# A minibinder against a Solimonas thermonuclease family protein

The starting design, a 64-residue minibinder, met its target, a thermonuclease family protein from Solimonas, mainly through one helix and one strand. Every structure and every effect on binding reported here was a computational prediction, not an experimental measurement.

Target sequence: MGARIVAALALLAVARASAWDCAAATVLRVHDGDTITVRCGDAAPVKVRFADIDAPELHQAHGEASRDALTRLIGGRRVQLQSRAVDRYHRIISAVRVGDDDLGLELVGQGLAWCGQRPTHVCRQALRSAQAAHRGLWADVNPQPPWQWRREHPRND

Starting binder: MSKALIKFNKASAKLFKDYDNPEDIKAIFKKYKKLAKKHGLKLTGVEEDGDGDPIFFLEPLEEE

Backbone model:
């Protein structure tokens, strides 16, 4: 009987459905400012890449600062994940949230990550705020973006 | 709880772990599309990240 009310709400769905979600994932490891390994319930661990941002590589300038900031933002809490994508490296592509906070956007606003190739309006706003306040990366005169660093330090895989 | 994406991702890691050369995007897309359907998913798109690497977008496959 209540299922029919739920079905009516489903008729109002207009956006693409998530292919995977986890309301409260345990963070097992923070690899760098945009890559974590998580476990959802009793499932096997999965590697997650943050959607829409690009953090300095761990061995790039600001890379350890970005990783450490992400670790503090997580603060031992569980994270919310929703995903519609995977990459060729078999990572789950997801926004990562704690409560109402998007941790990727928090890092961008702190000057510890860049927006990705097709930045959302919200990401551009966070980026401009960090630049105007000279936070993190933006205290440097000419910070190197991670995609440029990767071209100069190609992976062997 | 939907686990299709995780199962798909795990299966793709086992099946495609040895392909690491620049490959025809069309061939890669075709392989992922077939695997996605097997796992109840529809491959809805492929975009390139800032390094030119593909990101595969997926949705639950709806019954006709």
């Amino acid at each position: 009987m209540g299922a029919r009310i739920v079905a009516a709400l489903a008729l109002l769905a207009v956006a693409r459905a998530s292919a995977w979600d986890c309301a409260a994932a345990t963070v097992l490891r923070v690899h760098d400012g945009d890559t974590i390994t998580v476990r959802c319930g009793d499932a096997a661990p999965v590697k997650v890449r943050f959607a829409d941002i690009d953090a300095p590589e761990l061995h790039q300038a600001h890379g350890e600062a970005s990783r450490d900031a992400l670790t503090r933002l997580i603060g031992g809490r569980r994270v919310q994940l929703q995903s519609r994508a995977v990459d060729r490296y078999h990572r789950i592509i997801s926004a990562v949230r704690v409560g109402d906070d998007d941790l990727g956007l928090e890092l961008v606003g702190q000057g510890l990550a860049w927006c990705g190739q097709r930045p959302t309006h919200v990401c551009r706003q966070a980026l401009r705020s960090a630049q105007a306040a000279h936070r993190g990366l933006w205290a440097d005169v000419n910070p190197q973006p991670p995609w440029q660093w990767r071209r100069e330090h190609p992976r062997n895989d | 709880m939907s686990k299709a994406l995780i199962k798909f991702n795990k299966a793709s890691a086992k099946l495609f772990k040895d392909y690491d050369n620049p490959e025809d995007i069309k061939a890669i897309f075709k392989k992922y599309k077939k695997l996605a359907k097997k796992h109840g998913l529809k491959l809805t798109g492929v975009e390139e990240d800032g390094d030119g690497d593909p990101i595969f977008f997926l949705e639950p496959l709806e019954e006709e």

On the binder's first helix, Leu5 and Ile6 lay against a hydrophobic patch around target Trp20 and Ile92, while Asn9 and Ser12 hydrogen-bonded to target His90. The binder's second strand paired with the target backbone at Arg84, Val86 and Arg88. Just ahead of that pairing, binder Asp51 and Asp53 formed salt bridges with target Arg150 and Arg88, respectively. This was the initial working design.

## The helix and the paired strand

The first variant was S2T+I6F+D53W. Ser2 had grazed target Ala19 and Trp20, Ile6 had packed on target Trp20, Val46 and Ile92, and Asp53 had bonded to target Arg88 and Tyr89. The calculation strongly disfavored it and could not place the binder reliably. Crowding at position 6 or the loss of Asp53's charge could have been responsible.

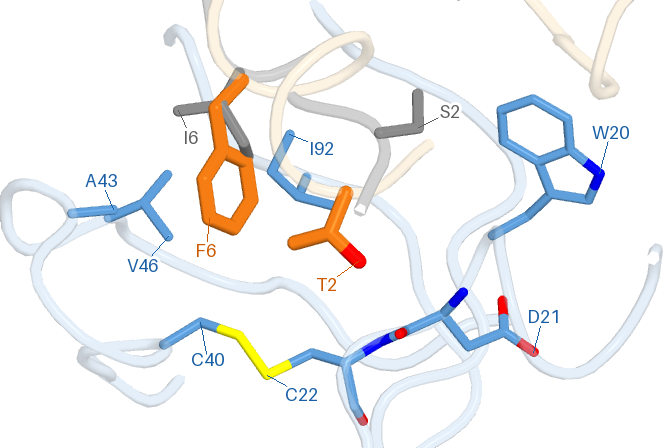
I6F and S2T near target Trp20, Val46 and Ile92, with old side chains gray, new ones orange and target residues blue. Throughout, dashed lines are the polar contacts of just the one model drawn; the text follows the consensus of the predictions, so the two can differ.

E47G+L58I removed a glutamate that brushed target Arg118 and replaced a leucine whose backbone paired with target Arg84. It too was strongly disfavored. The pairing survived, but Gly47 had no lasting contact, the binder shifted, and its Ile6 left target Trp20. Glycine may have loosened the binder's first strand.

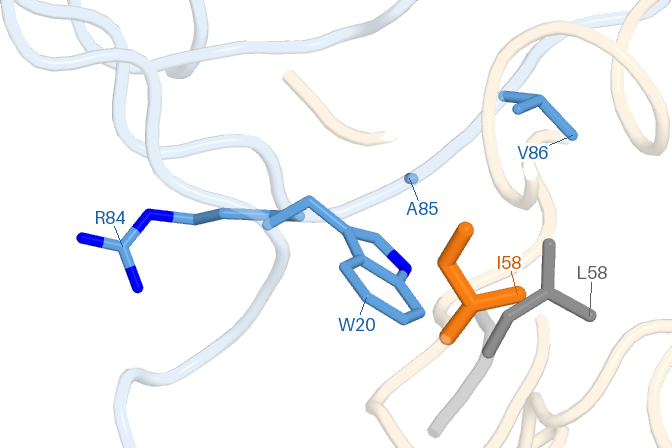
L58I beside target Arg84, Ala85 and Val86.

In A13G+F56V, the alanine had rested on target His90, and the phenylalanine had both packed and paired with target Val86. The variant was disfavored. Gly13 hardly reached His90, Val56 kept only the backbone bond, and binder Pro54 lost its pairing with target Arg88. Both smaller residues probably left too little surface for packing.

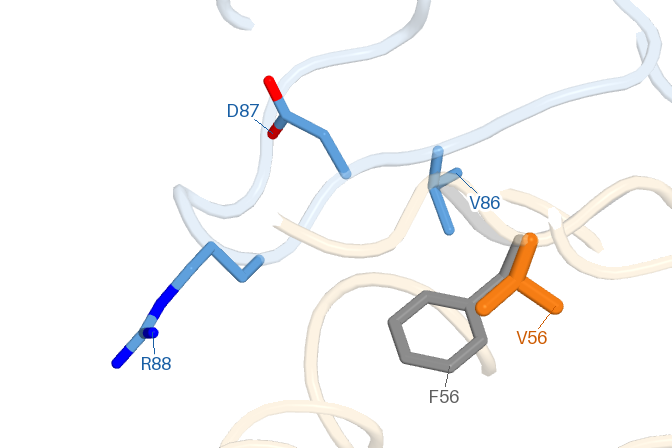
F56V with target Val86, Asp87 and Arg88.

I6R+F57H changed the isoleucine in the hydrophobic patch and a phenylalanine lying on target Arg84 and Ala85. The calculation came out heavily against it, with no dependable binding mode. Burying arginine's charge among nonpolar side chains was a plausible cost.

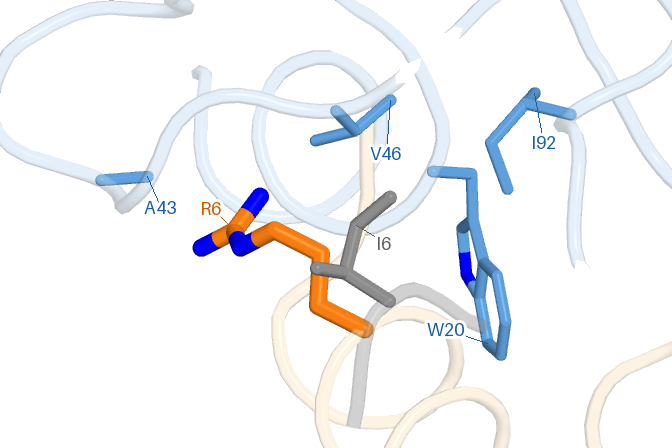
I6R near target Trp20, Val46 and Ile92.

M1V+D49A+F56M replaced residues that touched target Cys40, Gln117 (faintly) and Val86, respectively. This combination was disfavored. Val1 lay on target Asp21, Ala49 still skimmed Gln117, and Met56 kept both packing and pairing with Val86. Yet binder Pro54 again lost its backbone bond, hinting that the aromatic ring helped seat the strand.

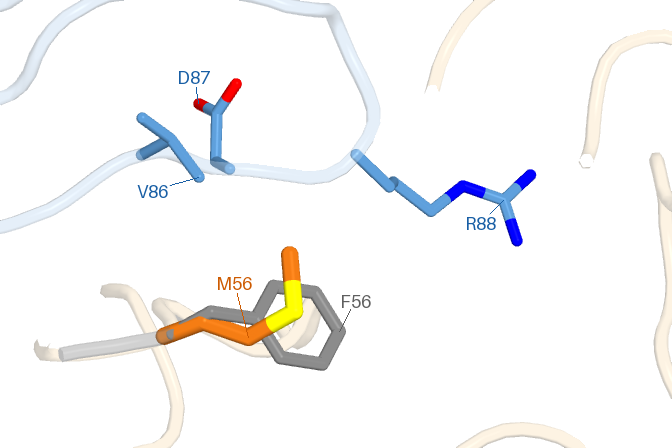
F56M alongside target Val86, Asp87 and Arg88.

Next came K3S+L5V+L41F. Lys3 had no regular partner and Leu41 only grazed target Ala19, whereas Leu5 spanned target Ala19, Trp20, Ser83, Val86 and Ile92. The calculation disfavored the variant. Val5 retained only Ala19 and Trp20, Phe41 met Trp20, and the binder moved, pulling its Ile6 off the patch. Valine was probably too short to replace leucine.

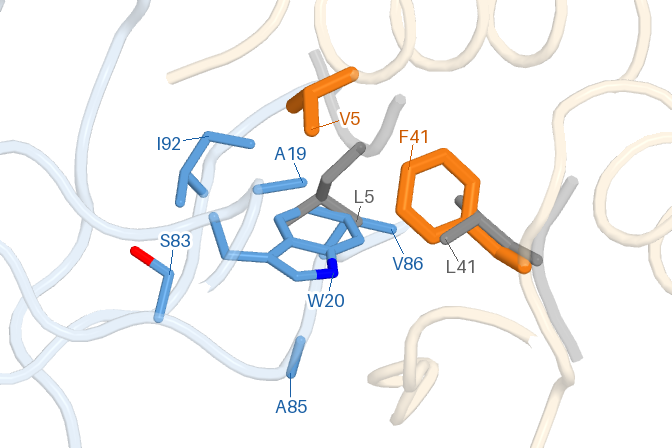
L5V and L41F around target Ala19, Trp20, Val86 and Ile92.

I6V+L58D shortened the side chain on target Trp20, Val46 and Ile92 and put a charge at the position paired with target Arg84. It was strongly disfavored, and the binder's placement became uncertain. An underfilled patch or a carboxylate near target Val86 could explain this.

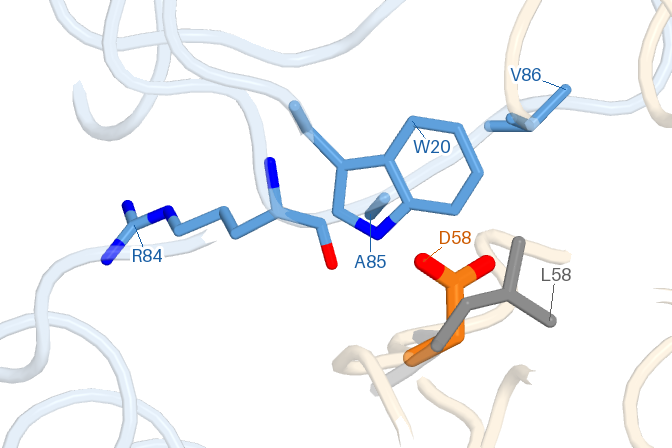
L58D near target Trp20, Arg84 and Val86.

I6Y+L41Y+F56V altered the same patch contact, the light touch on target Ala19 and the ring on target Val86. Again the calculation was strongly unfavorable and gave no trustworthy complex. Tyrosine may have been too bulky at position 6, although F56V had already appeared in a disfavored variant.

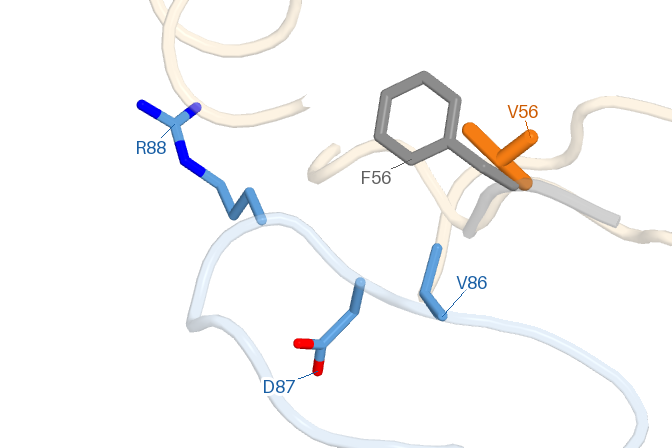
F56V next to target Val86, Asp87 and Arg88.

## The loop near target Trp147 and the flanking contacts

K3N+L5V+G50N changed the unengaged Lys3, the broadly packed Leu5, and Gly50, whose backbone hydrogen-bonded to target Gln117. The result was disfavored. Asn50 reached target Gly116 and Trp147 and hydrogen-bonded to target Asp54, but Val5 held only target Ala19, and binder Ile6 lost target Ile92. Losses along the helix apparently outweighed any gain in the loop.

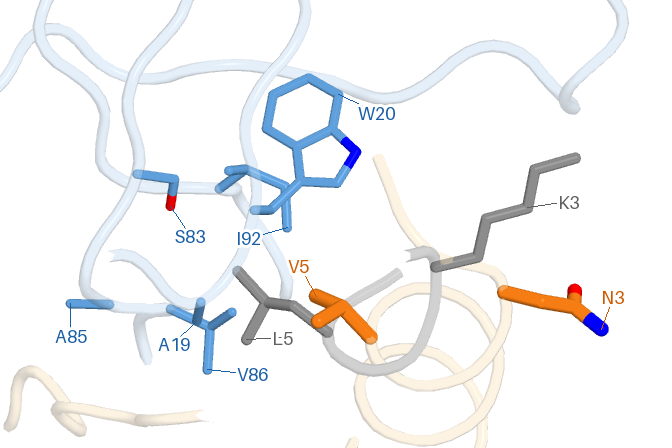
L5V and K3N, shown with target Ala19, Trp20, Val86 and Ile92.

D20N+F56I neutralized an aspartate at the fringe of target Arg88 and again replaced the ring on target Val86. The calculation disfavored the pair. Asn20 stayed marginal, Ile56 paired with Val86 without packing on it, and binder Pro54 lost its backbone bond. As with valine and methionine, an aliphatic side chain seemed to support the strand less well.

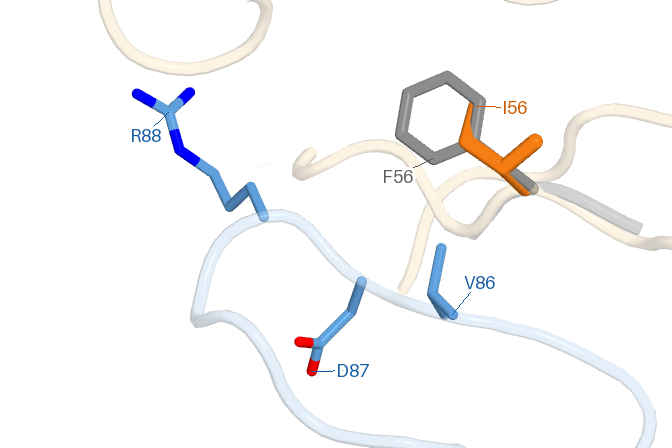
F56I with target Val86, Asp87 and Arg88.

In F8L+D53E+I55Y, Phe8 had packed on target Val86, Asp53 had engaged target Arg88 and Tyr89, and Ile55 had loosely bordered target Asp87 and Ile93. This variant was also disfavored. Tyr55 packed on both those neighbors, but Leu8 lost contact and Glu53 kept only the Arg88 salt bridge. Aspartate's shorter reach may have been what let it engage Tyr89 as well.

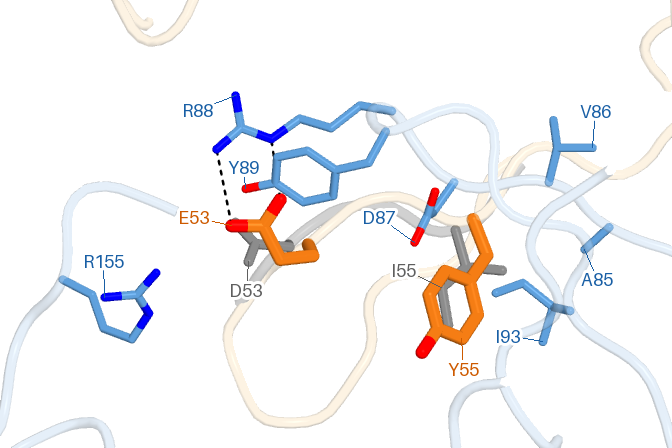
I55Y and D53E among target Asp87, Arg88, Tyr89 and Ile93.

I6L+G50F changed the isoleucine on target Trp20, Val46 and Ile92 and the glycine bonded to target Gln117. The calculation favored it, and it became the working design. Leu6 kept the same partners, while Phe50 preserved the backbone bond and packed on target Gly116, Gln117 and Trp147. Binder Tyr19 and Asp20 also gained bonds to target Arg88. Covering Trp147 with a ring while keeping the patch filled was an attractive explanation, though neither mutation was tested alone.

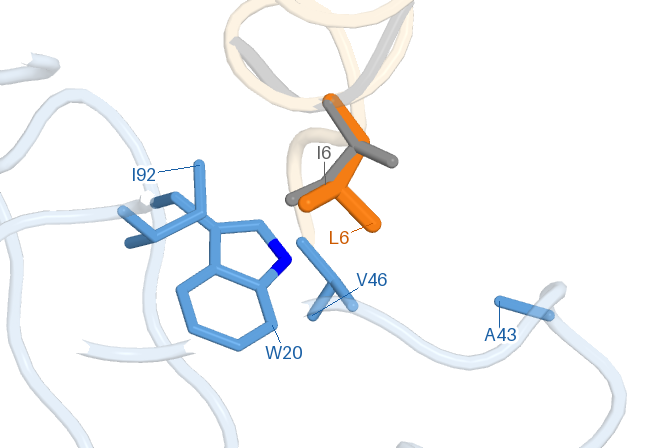
I6L against target Trp20, Val46 and Ile92.

## The strand's far end and the rim around target Arg88

On this new background, D20E+F57Y+L58F altered a salt bridge to target Arg88, a ring on target Ala85 and the residue paired with target Arg84. The calculation was essentially indifferent, so the working design stood. Glu20 lost the bridge, Tyr57 covered Arg84 and Ala85, and Phe58 kept the pairing. Binder Leu5 gained packing while Phe8 and Phe56 lost some, so the changes may have canceled.

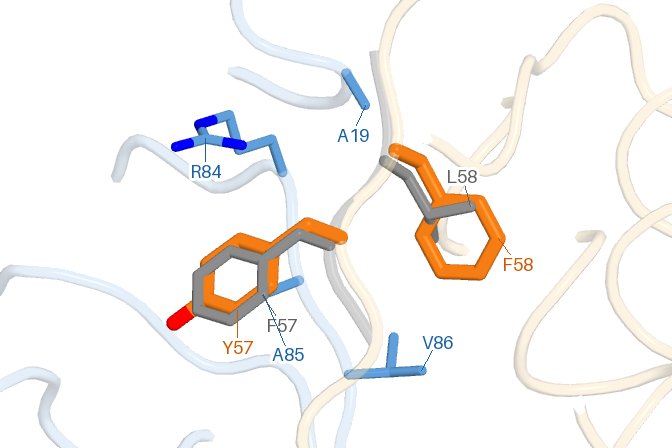
L58F and F57Y beside target Arg84, Ala85 and Val86.

A13K+N21D+P60L replaced an alanine on target His90, an asparagine grazing target Arg88, and a proline on target Ala17, Ser18 and Ala19. It was neither favored nor disfavored, and was not kept. Lys13 still packed on His90, and Leu60 made only glancing contact. Binder Asp21 formed a salt bridge with Arg88 as binder Asp20 lost its own, probably an even trade.

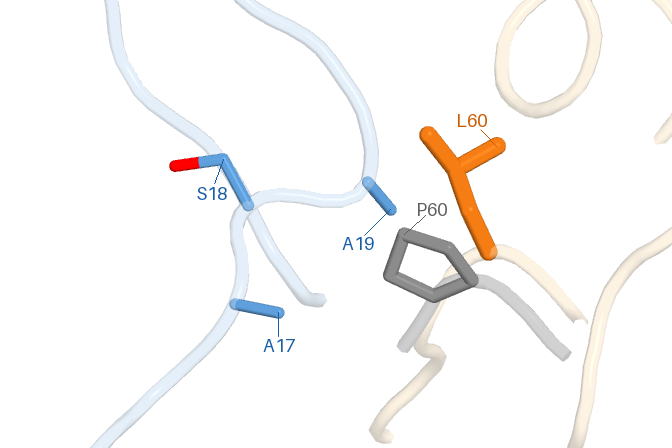
P60L near target Ala17, Ser18 and Ala19.

N21D+I28M paired the same mutation near target Arg88 with one at an isoleucine that had no steady partner. The calculation saw little difference, and the working design was retained. This time binder Asp21 made no lasting contact and Met28 merely brushed Arg88, suggesting that both were peripheral.

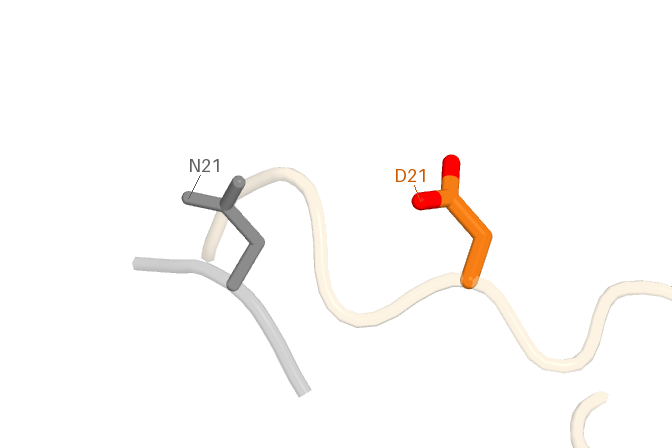
N21D, with the old binder overlaid on the new pose and no target residue near enough to draw.

S12A+L58F+P60L removed a hydrogen bond to target His90 and changed the residues paired with target Arg84 and resting on target Ala17 through Ala19. Favored by the calculation, it took over as the working design. Ala12 scarcely touched His90, Leu60 packed on Ala19, and Phe58 added packing on target Val86, which binder Phe8 and Phe56 gave up. Binder Leu5 gained target Ser83 and Arg84, while binder Asp20 lost its salt bridge. Better nonpolar packing may have helped, but L58F and P60L had each appeared in neutral variants, and the contacts did not single out a cause.

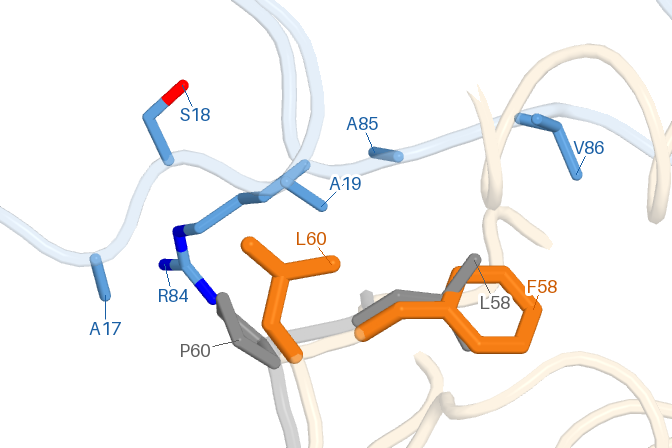
L58F and P60L along target Ala17 to Ala19 and Arg84 to Val86.

N21D+K37L+E63D changed the asparagine bordering target Arg88 and two residues with no regular target contact. The calculation registered no real change, and the variant was set aside. None of the new side chains engaged the target steadily, which likely explained the indifference.

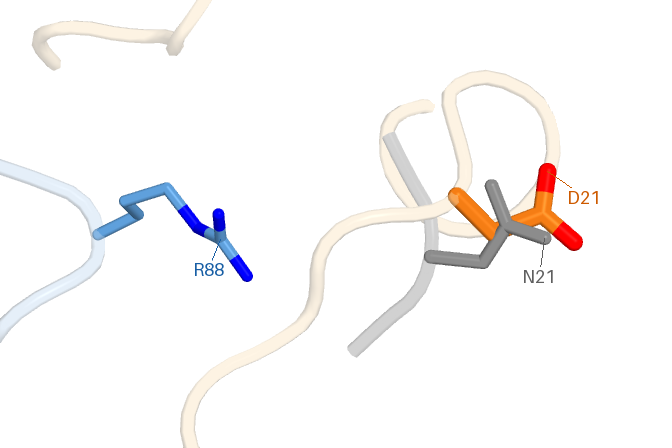
N21D in the vicinity of target Arg88.

## What the target asks of a binder

The best design carried I6L+S12A+G50F+L58F+P60L. It was favored over the start, and its interface was predicted with confidence.

Final binder: MSKALLKFNKAAAKLFKDYDNPEDIKAIFKKYKKLAKKHGLKLTGVEEDFDGDPIFFFELLEEE

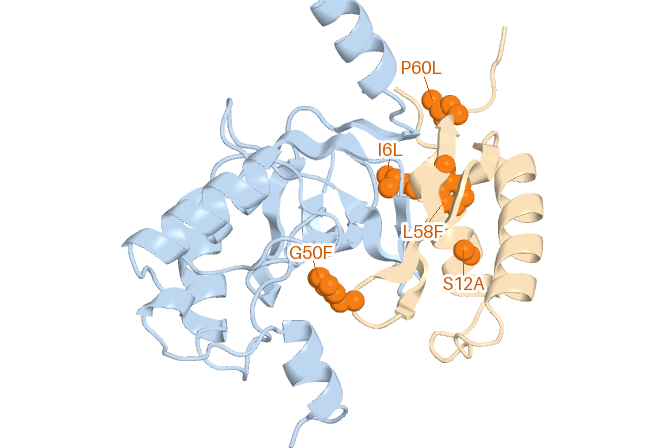
The final complex, with the target pale blue, the binder pale orange and side chains that differ from the start as orange spheres.

Because mutations always came in groups, preferences at single positions remained inferences. The predictions favored leucine-sized aliphatic side chains at binder positions 5 and 6, filling the patch around target Trp20 and Ile92, with Asn9 bonded to the backbone of target His90. They favored an intact strand pairing through binder Pro54, Phe56 and Phe58, and a phenylalanine at position 50 against target Trp147. The best design also kept binder Asp51 on target Arg150 and Asp53 on target Arg88 and Tyr89.

The calculation disfavored every variant with valine at binder position 5; an aromatic, arginine or valine at 6; a replacement for Asp53 or Phe56; or isoleucine or aspartate at 58. Extra salt bridges to target Arg88 from binder positions 20 and 21 came and went without evident predicted benefit.